# A minibinder on the surface of an OmpR/PhoB-type domain

The surface we are covering is a patch of short strands and connecting loops, with a helix along one edge, where aromatic and aliphatic side chains sit among charged ones. It belongs to an OmpR/PhoB-type domain-containing protein from Sphingomonadales, and our binder is a helical protein of 77 residues. Nothing here has been through an assay: every structure and every effect on binding is a model's prediction.

The target, possibly one domain of a larger protein: MRAGPVTLDLFYRDGRLDGRWLGLHPREFGLLWRLAEARGMPITRRQLLRDVWRIEHPPETNSLAVHVSRLRAKLAVSACSWLVETHPQGGYRLAARPAAIPCEAQCA

The starting binder: QNFKEVSKRVKRLLNSLVRSGKISSEAAKELFEIFEKKRERMAGISAEKIERNIKDLVEEYSPEELKEIIKLIKAEQ

Structure prediction before any mutation:
């Protein structure tokens, strides 16, 4: 499956970007996979916790936001942190493309 | 690049999972076939990560869910 420029591999549970493995944690992989399945539709925080964590209560030490931050950091090595977009009402979506030129051109 | 060494570890793990009743011998065979077909992508992935991923799949998913995951992996082809 593809998540924009990332190729996701279910067997290795990792993403490949720019000819290298991202080194995704299983939860980071699951997050990116779930967002890619939605094809850019926003997924709520509750739905992500249910679908990716498969739990009725989240672990105290690792929140959804922490895993999103770590996933974005790994994508940032290839300037692709834009791929995981925060939804204003809580939740996330897979962005279709980066904002036009990263803020340098001041998006209209 | 030690595909032969990694293959021995993966096969040993899969056999252990079958003997403990955690997966069927059919699922183990399919998972090993997937591993073999993906050997060119093994670079940059440790044997420990491959073993952990297999254990996680078996522990986190029911036998029927695991069958669906195997189908999805094969379809990625």
């Amino acid at each position: 499956m593809r998540a924009g420029p990332v190729t996701l591999d279910l067997f290795y549970r990792d993403g490949r970007l720019d000819g290298r493995w991202l080194g995704l944690h299983p939860r980071e992989f699951g997050l990116l996979w779930r967002l890619a399945e939605a094809r850019g539709m926003p997924i709520t925080r509750r739905q992500l916790l249910r679908d990716v964590w498969r739990i009725e209560h989240p672990p105290e030490t690792n929140s959804l936001a922490v895993h999103v931050s770590r996933l974005r950091a790994k994508l940032a090595v290839s300037a692709c942190s834009w791929l995981v977009e925060t939804h204003p009402q809580g939740g996330y979506r897979l962005a279709a493309r980066p904002a036009a030129i990263p803020c340098e051109a001041q998006c209209a | 690049q030690n595909f032969k060494e990694v293959s021995k570890r993966v096969k040993r793990l899969l056999n252990s999972l079958v003997r403990s009743g955690k997966i069927s011998s059919e699922a183990a065979k399919e998972l090993f076939e997937i591993f073999e077909k993906k050997r060119e992508r093994m670079a940059g992935i440790s044997a420990e990560k491959i073993e952990r991923n297999i254990k996680d799949l078996v522990e986190e998913y029911s036998p029927e869910e695991l069958k669906e995951i195997i189908k999805l992996i094969k379809a990625e082809q």

Each mutant is built on the best design so far, which we call the reference, and compared with it. We begin from a binder that the model cannot place on the target with confidence.

## D56K and I73A

Predicted affinity after D56K and I73A stands below that of the reference. The binder's third helix has a charge reversed, and its fourth loses most of a hydrophobic side chain. With no reliable pose before or after, we cannot trace the loss to a contact.

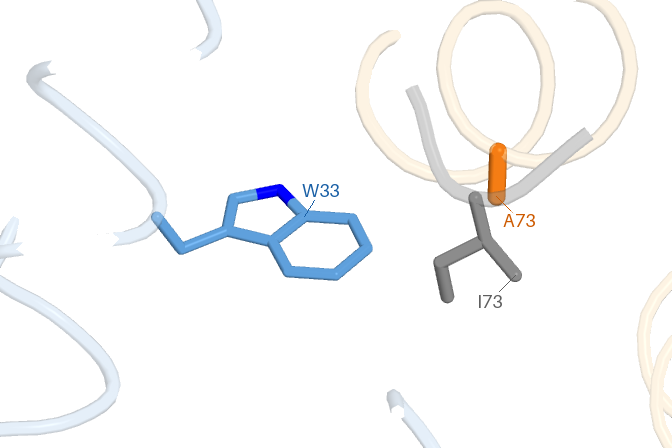
I73A near target Trp33, with the old binder laid onto the new pose; in the close-ups, old side chains are gray, new ones orange and target residues blue. Dashes in these pictures mark polar contacts in a single prediction; only those that persist from model to model count as bonds in the text.

## K38M and E65L

The K38M and E65L mutant is modelled as a worse binder than the reference. Charged residues in the binder's second and fourth helices become hydrophobic, and its placement stays uncertain.

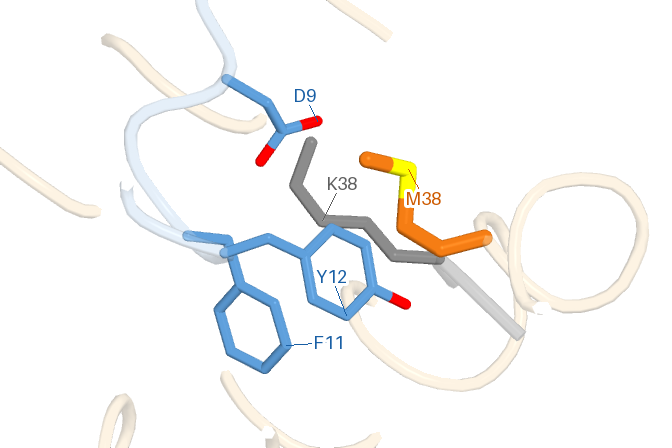
K38M with target Asp9, Phe11 and Tyr12.

## I45G and I73L

With I45G and I73L, computed binding is weaker than the reference's. Glycine removes a side chain from a binder loop, while leucine only reshapes the one at 73. We have no dependable contacts to tell us which matters.

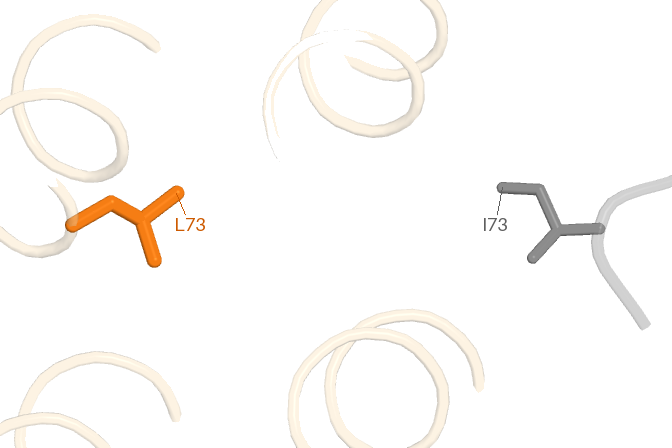
I73L, with the old binder laid onto the new pose and no target residue close enough to draw.

## I45K and N53E

Together, I45K and N53E are predicted to be unfavorable. They put a positive charge in that same loop and a negative one in the binder's third helix. The pose remains unsettled, leaving the cause open.

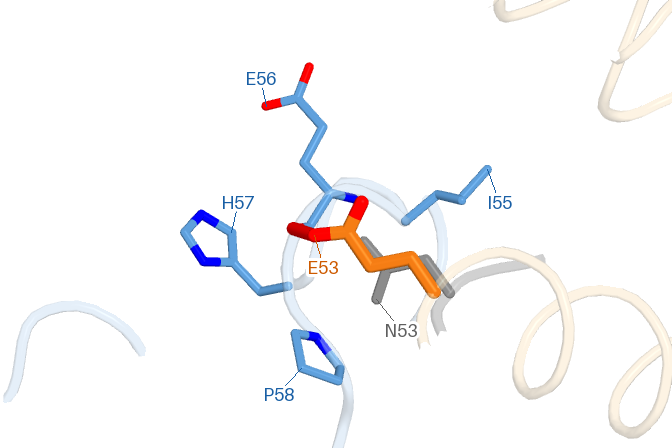
N53E near target Ile55, Glu56, His57 and Pro58, with the old binder laid onto the new pose.

## E76D

E76D seems neutral for predicted binding. It shortens a side chain near the end of the binder's fourth helix while keeping its negative charge. No clear pose emerges, and we keep the starting design.

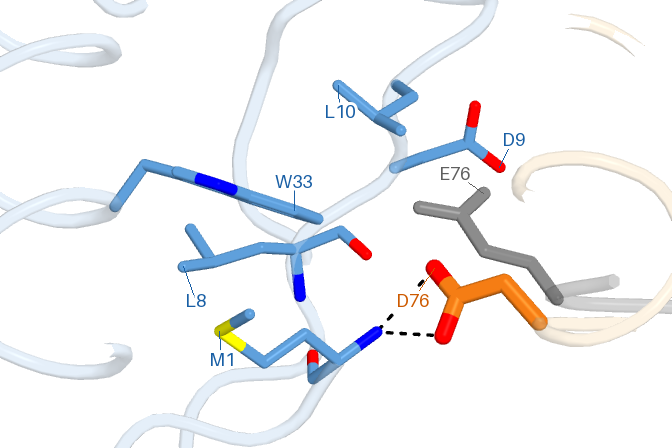
E76D with target Met1, Leu8, Asp9, Leu10 and Trp33.

## K38E and E76R

Expected affinity after K38E and E76R falls below that of the reference. These are opposite charge reversals on two binder helices, and without a trustworthy pose we can assign the loss to neither.

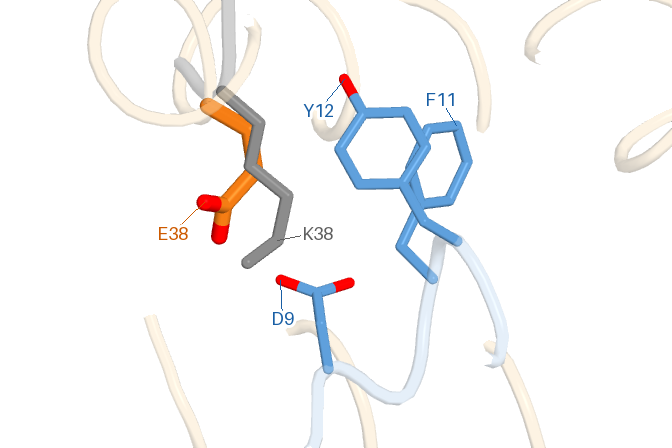
K38E with target Asp9, Phe11 and Tyr12.

## I50W and Y61E

The I50W and Y61E mutant is a poorer binder than the reference in the model. The binder gains a bulky ring in its third helix and trades a ring for an acid in the following loop. There is still no settled interface to explain the result.

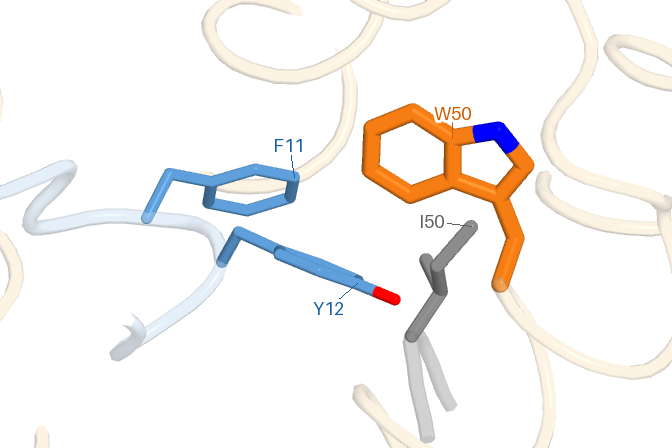
I50W with target Phe11 and Tyr12.

## E60D and I69D

For E60D and I69D, predicted binding is weaker than the reference's. One shortens an acid in the binder's third helix, and the other puts an acid at a hydrophobic position in the fourth. Aspartate suits helices poorly, which may contribute, but the pose is too uncertain to say more.

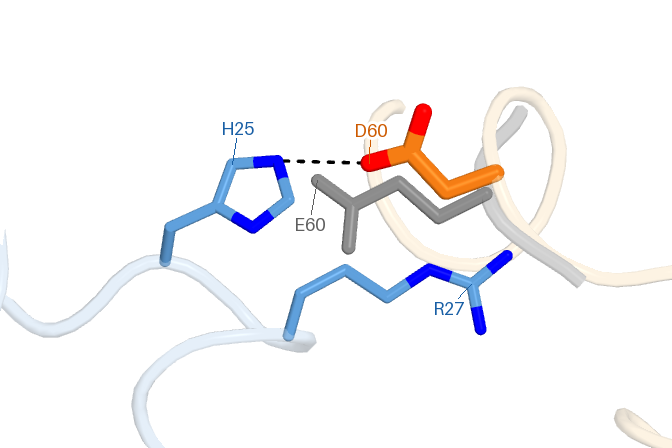
E60D near target His25 and Arg27, with the old binder laid onto the new pose.

## F35L and E76Q

F35L with E76Q is computed to be favorable, and the pair becomes our new reference. Where we had no reliable pose, we can now read an interface. Binder Leu35, in the second helix, rests against target Phe11, and binder Gln76 hydrogen-bonds to the backbone of target Leu8 and Leu10.

Leucine may leave more room for the target's ring than phenylalanine does. Glutamine's amide can donate hydrogen bonds, which neither glutamate nor aspartate can do when charged. Both explanations are plausible, but the mutations arrive together and neither can claim the gain alone.

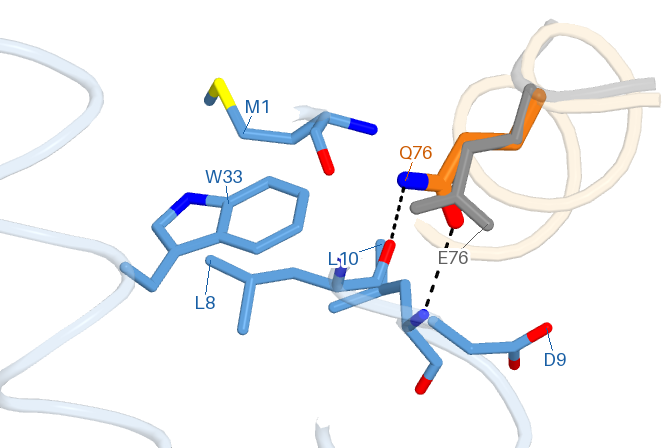
E76Q with target Met1, Leu8, Asp9, Leu10 and Trp33.

## L57M

L57M appears to help predicted binding, so we carry it forward. Leu57, in the binder's third helix, only grazes target Arg13, and methionine makes no lasting target contact at all. The contacts do not explain this improvement.

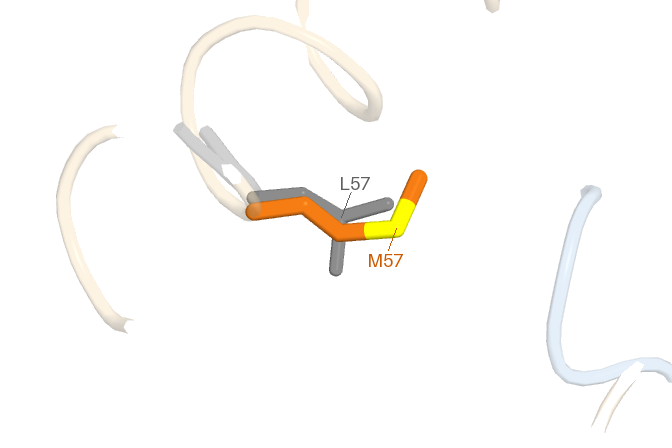
L57M, with no target residue close enough to draw.

## I34A and K38R

Modelled affinity after I34A and K38R stands above that of the reference, and we keep both. On the binder's second helix, the smaller Ala34 still touches target Phe11. Arg38 retains what lysine had: a salt bridge to target Asp9, packing against Phe11 and Tyr12, and a backbone hydrogen bond to Tyr12. It also packs against Asp9, as its broad guanidinium group may allow.

Elsewhere, binder Leu31 reaches target Phe11, binder Arg52 meets target Pro26, and binder Gln76 meets Asp9, while binder Arg41 leaves target Arg16. The helix may be seating more snugly, though we cannot divide the credit.

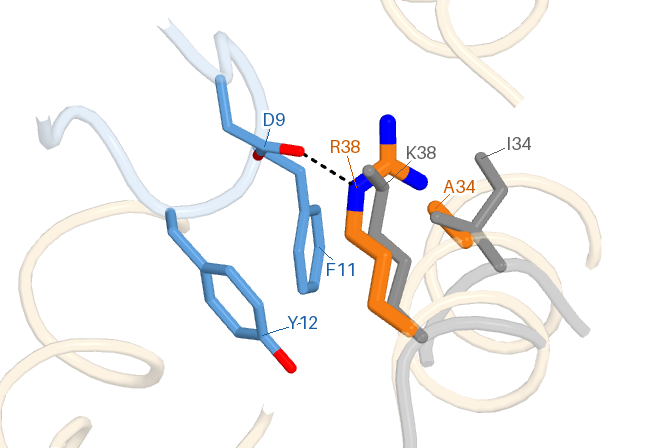
K38R and I34A with target Asp9, Phe11 and Tyr12.

## R38Q

The R38Q mutant is predicted to be a worse binder than the reference. Glutamine keeps the contacts with target Tyr12, but offers Asp9 a neutral hydrogen bond in place of the salt bridge and no longer reaches Phe11. Binder Leu31 also leaves Phe11, and binder Asn53 loses its hydrogen bond to that residue's backbone.

This single mutation suggests that position 38 benefits from both length and positive charge, which help hold the neighboring contacts in place.

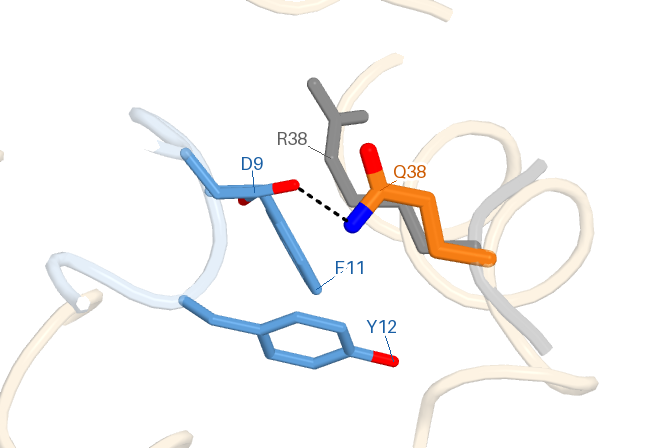
R38Q with target Asp9, Phe11 and Tyr12.

## N53V

With N53V, computed binding is far weaker than the reference's. Asn53, in the binder's third helix, hydrogen-bonds to the backbone of target Phe11 and Tyr12 and lies against Arg13. Valine keeps only the packing on Arg13, and a new contact between binder Met57 and Phe11 does not make up for it.

Valine has no polar group to offer, so the likely cost is target backbone left without its partner. Here a small amide seems to do work that hydrophobic packing cannot replace.

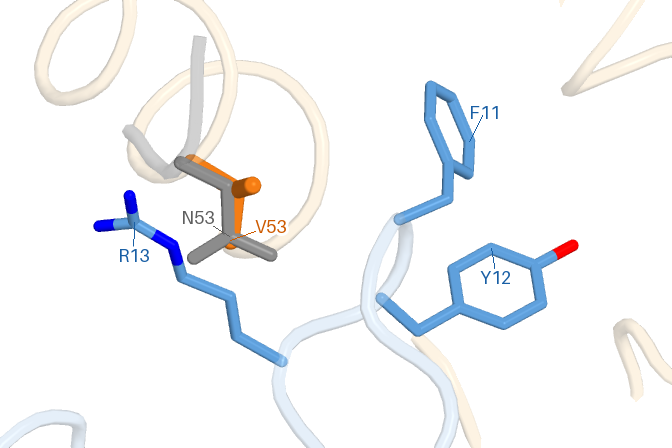
N53V with target Phe11, Tyr12 and Arg13.

## R38V and I69K

The predicted effect of R38V with I69K is strongly unfavorable. Binder Val38 still touches target Phe11 and Tyr12 and keeps the backbone hydrogen bond, but loses Asp9, which pairs with binder Arg41 instead. Binder Leu31 leaves Phe11, and binder Lys49 loses contacts with target Asp14 and Leu24.

Position 69, in the fourth helix, only brushes target Leu10 with either side chain. Losing Arg38 fits what we saw with glutamine, but a charge at 69 could also disturb the binder's own packing.

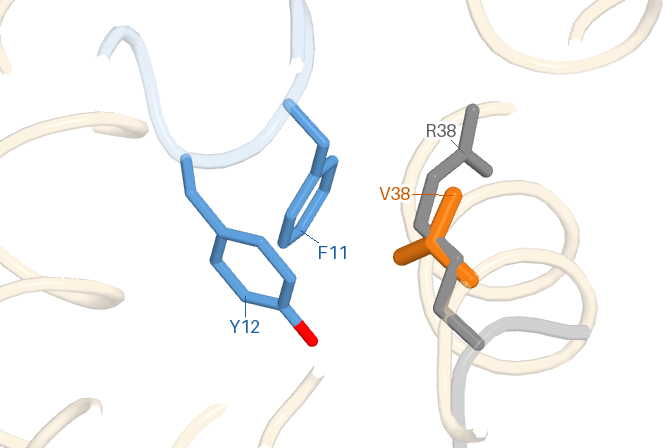
R38V with target Phe11 and Tyr12, the old binder laid onto the new pose.

## I45M and E60K

I45M with E60K looks harmful to modelled binding. In the binder's loop, methionine lies against target Tyr12 and Trp21 just as isoleucine does. At 60, lysine gives up glutamate's salt bridge to target Arg13 and merely skims target Arg54.

Replacing an acid with a base beside an arginine is a plausible cause. However, Tyr12 also trades its contacts with binder Arg38 for ones with binder Ser46 and Lys49, so the methionine may play a part.

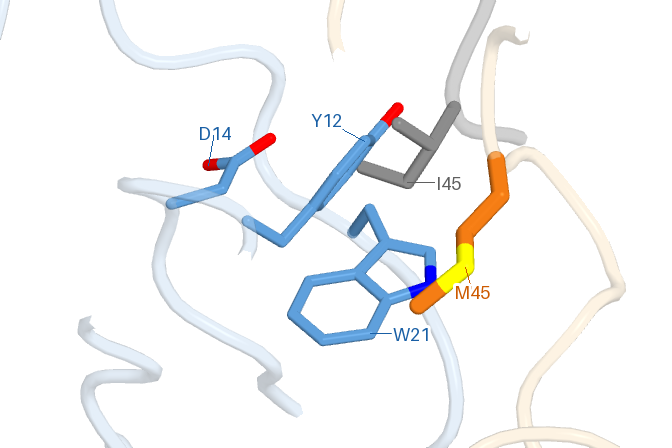
I45M with target Tyr12, Asp14 and Trp21.

## G44M

Predicted affinity after G44M sits below that of the reference. Binder Gly44 just grazes target Trp21, and methionine finds no steady partner. Binder Arg41 gains a salt bridge to target Asp9, while binder Arg52 leaves target Pro26. These shifts explain little; perhaps the loop needs a backbone shape that glycine adopts more easily.

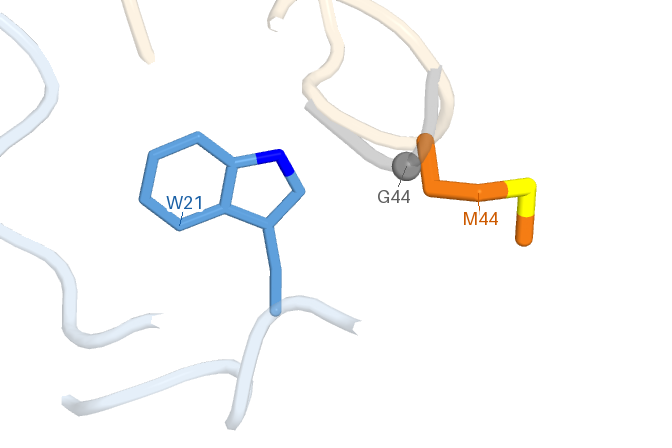
G44M with target Trp21.

## M42R and L72R

The M42R and L72R mutant is expected to be a better binder than the reference, and we keep both mutations. In the binder's loop, Arg42 packs against target Tyr12, which methionine hardly reaches. In the fourth helix, Arg72 preserves leucine's packing on target Leu10. The contact between binder Arg52 and target Pro26 is lost.

Arginine can lie along an aromatic ring or a hydrophobic side chain while its charged tip stays in water. That may suit both sites, although neither mutation is tested alone.

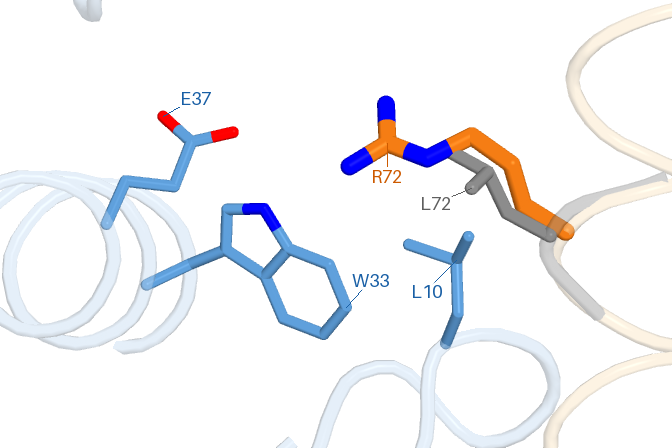
L72R with target Leu10, Trp33 and Glu37.

## The resulting design

That mutant is the best overall, carrying I34A, F35L, K38R, M42R, L57M, L72R and E76Q. It is predicted to bind far better than the starting design, with a confidently modelled interface.

Its sequence: QNFKEVSKRVKRLLNSLVRSGKISSEAAKELFEALEKRRERRAGISAEKIERNIKDMVEEYSPEELKEIIKRIKAQQ

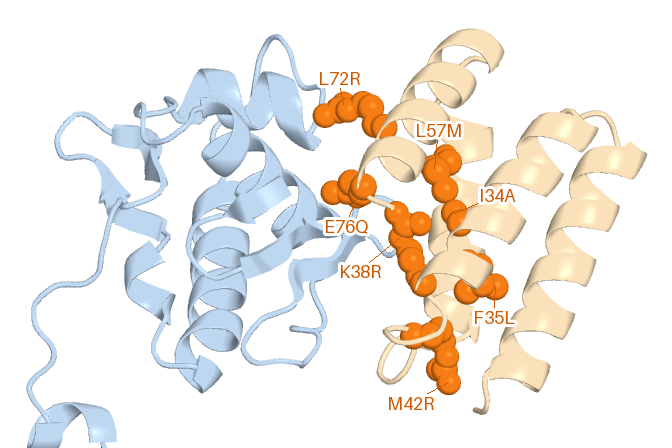
The whole final complex, with the target pale blue, the binder pale orange and the side chains that differ from the start as orange spheres.

## What this target wants

The predictions favor an aliphatic surround for target Phe11, supplied by binder Leu31, Ala34, Leu35, Ile50 and Ile73. Beside it, binder Arg72 and Ile73 cover target Leu10, while Arg42, Ile45 and Ile50 cover target Tyr12. Binder Ile45 also reaches target Trp21, to which Arg41 and Ala43 make backbone hydrogen bonds.

They also favor amides facing the target's backbone: binder Asn53 for Phe11 and Tyr12, and Gln76 for Leu8 and Leu10. Around these go complementary charges, with binder Arg38 against target Asp9, Lys49 against target Asp14, and Asp56 and Glu60 against target Arg13.

Single mutations give the clearest support to asparagine at 53 and arginine at 38, and they also favor glycine at 44 and, for reasons we cannot see, methionine at 57. The other preferences rest on paired mutations or modelled contacts alone. On this evidence, avoid replacing the amide at 53 with a hydrophobe, removing the positive charge at 38, adding bulk at 44, or turning the acids that face target Arg13 into bases.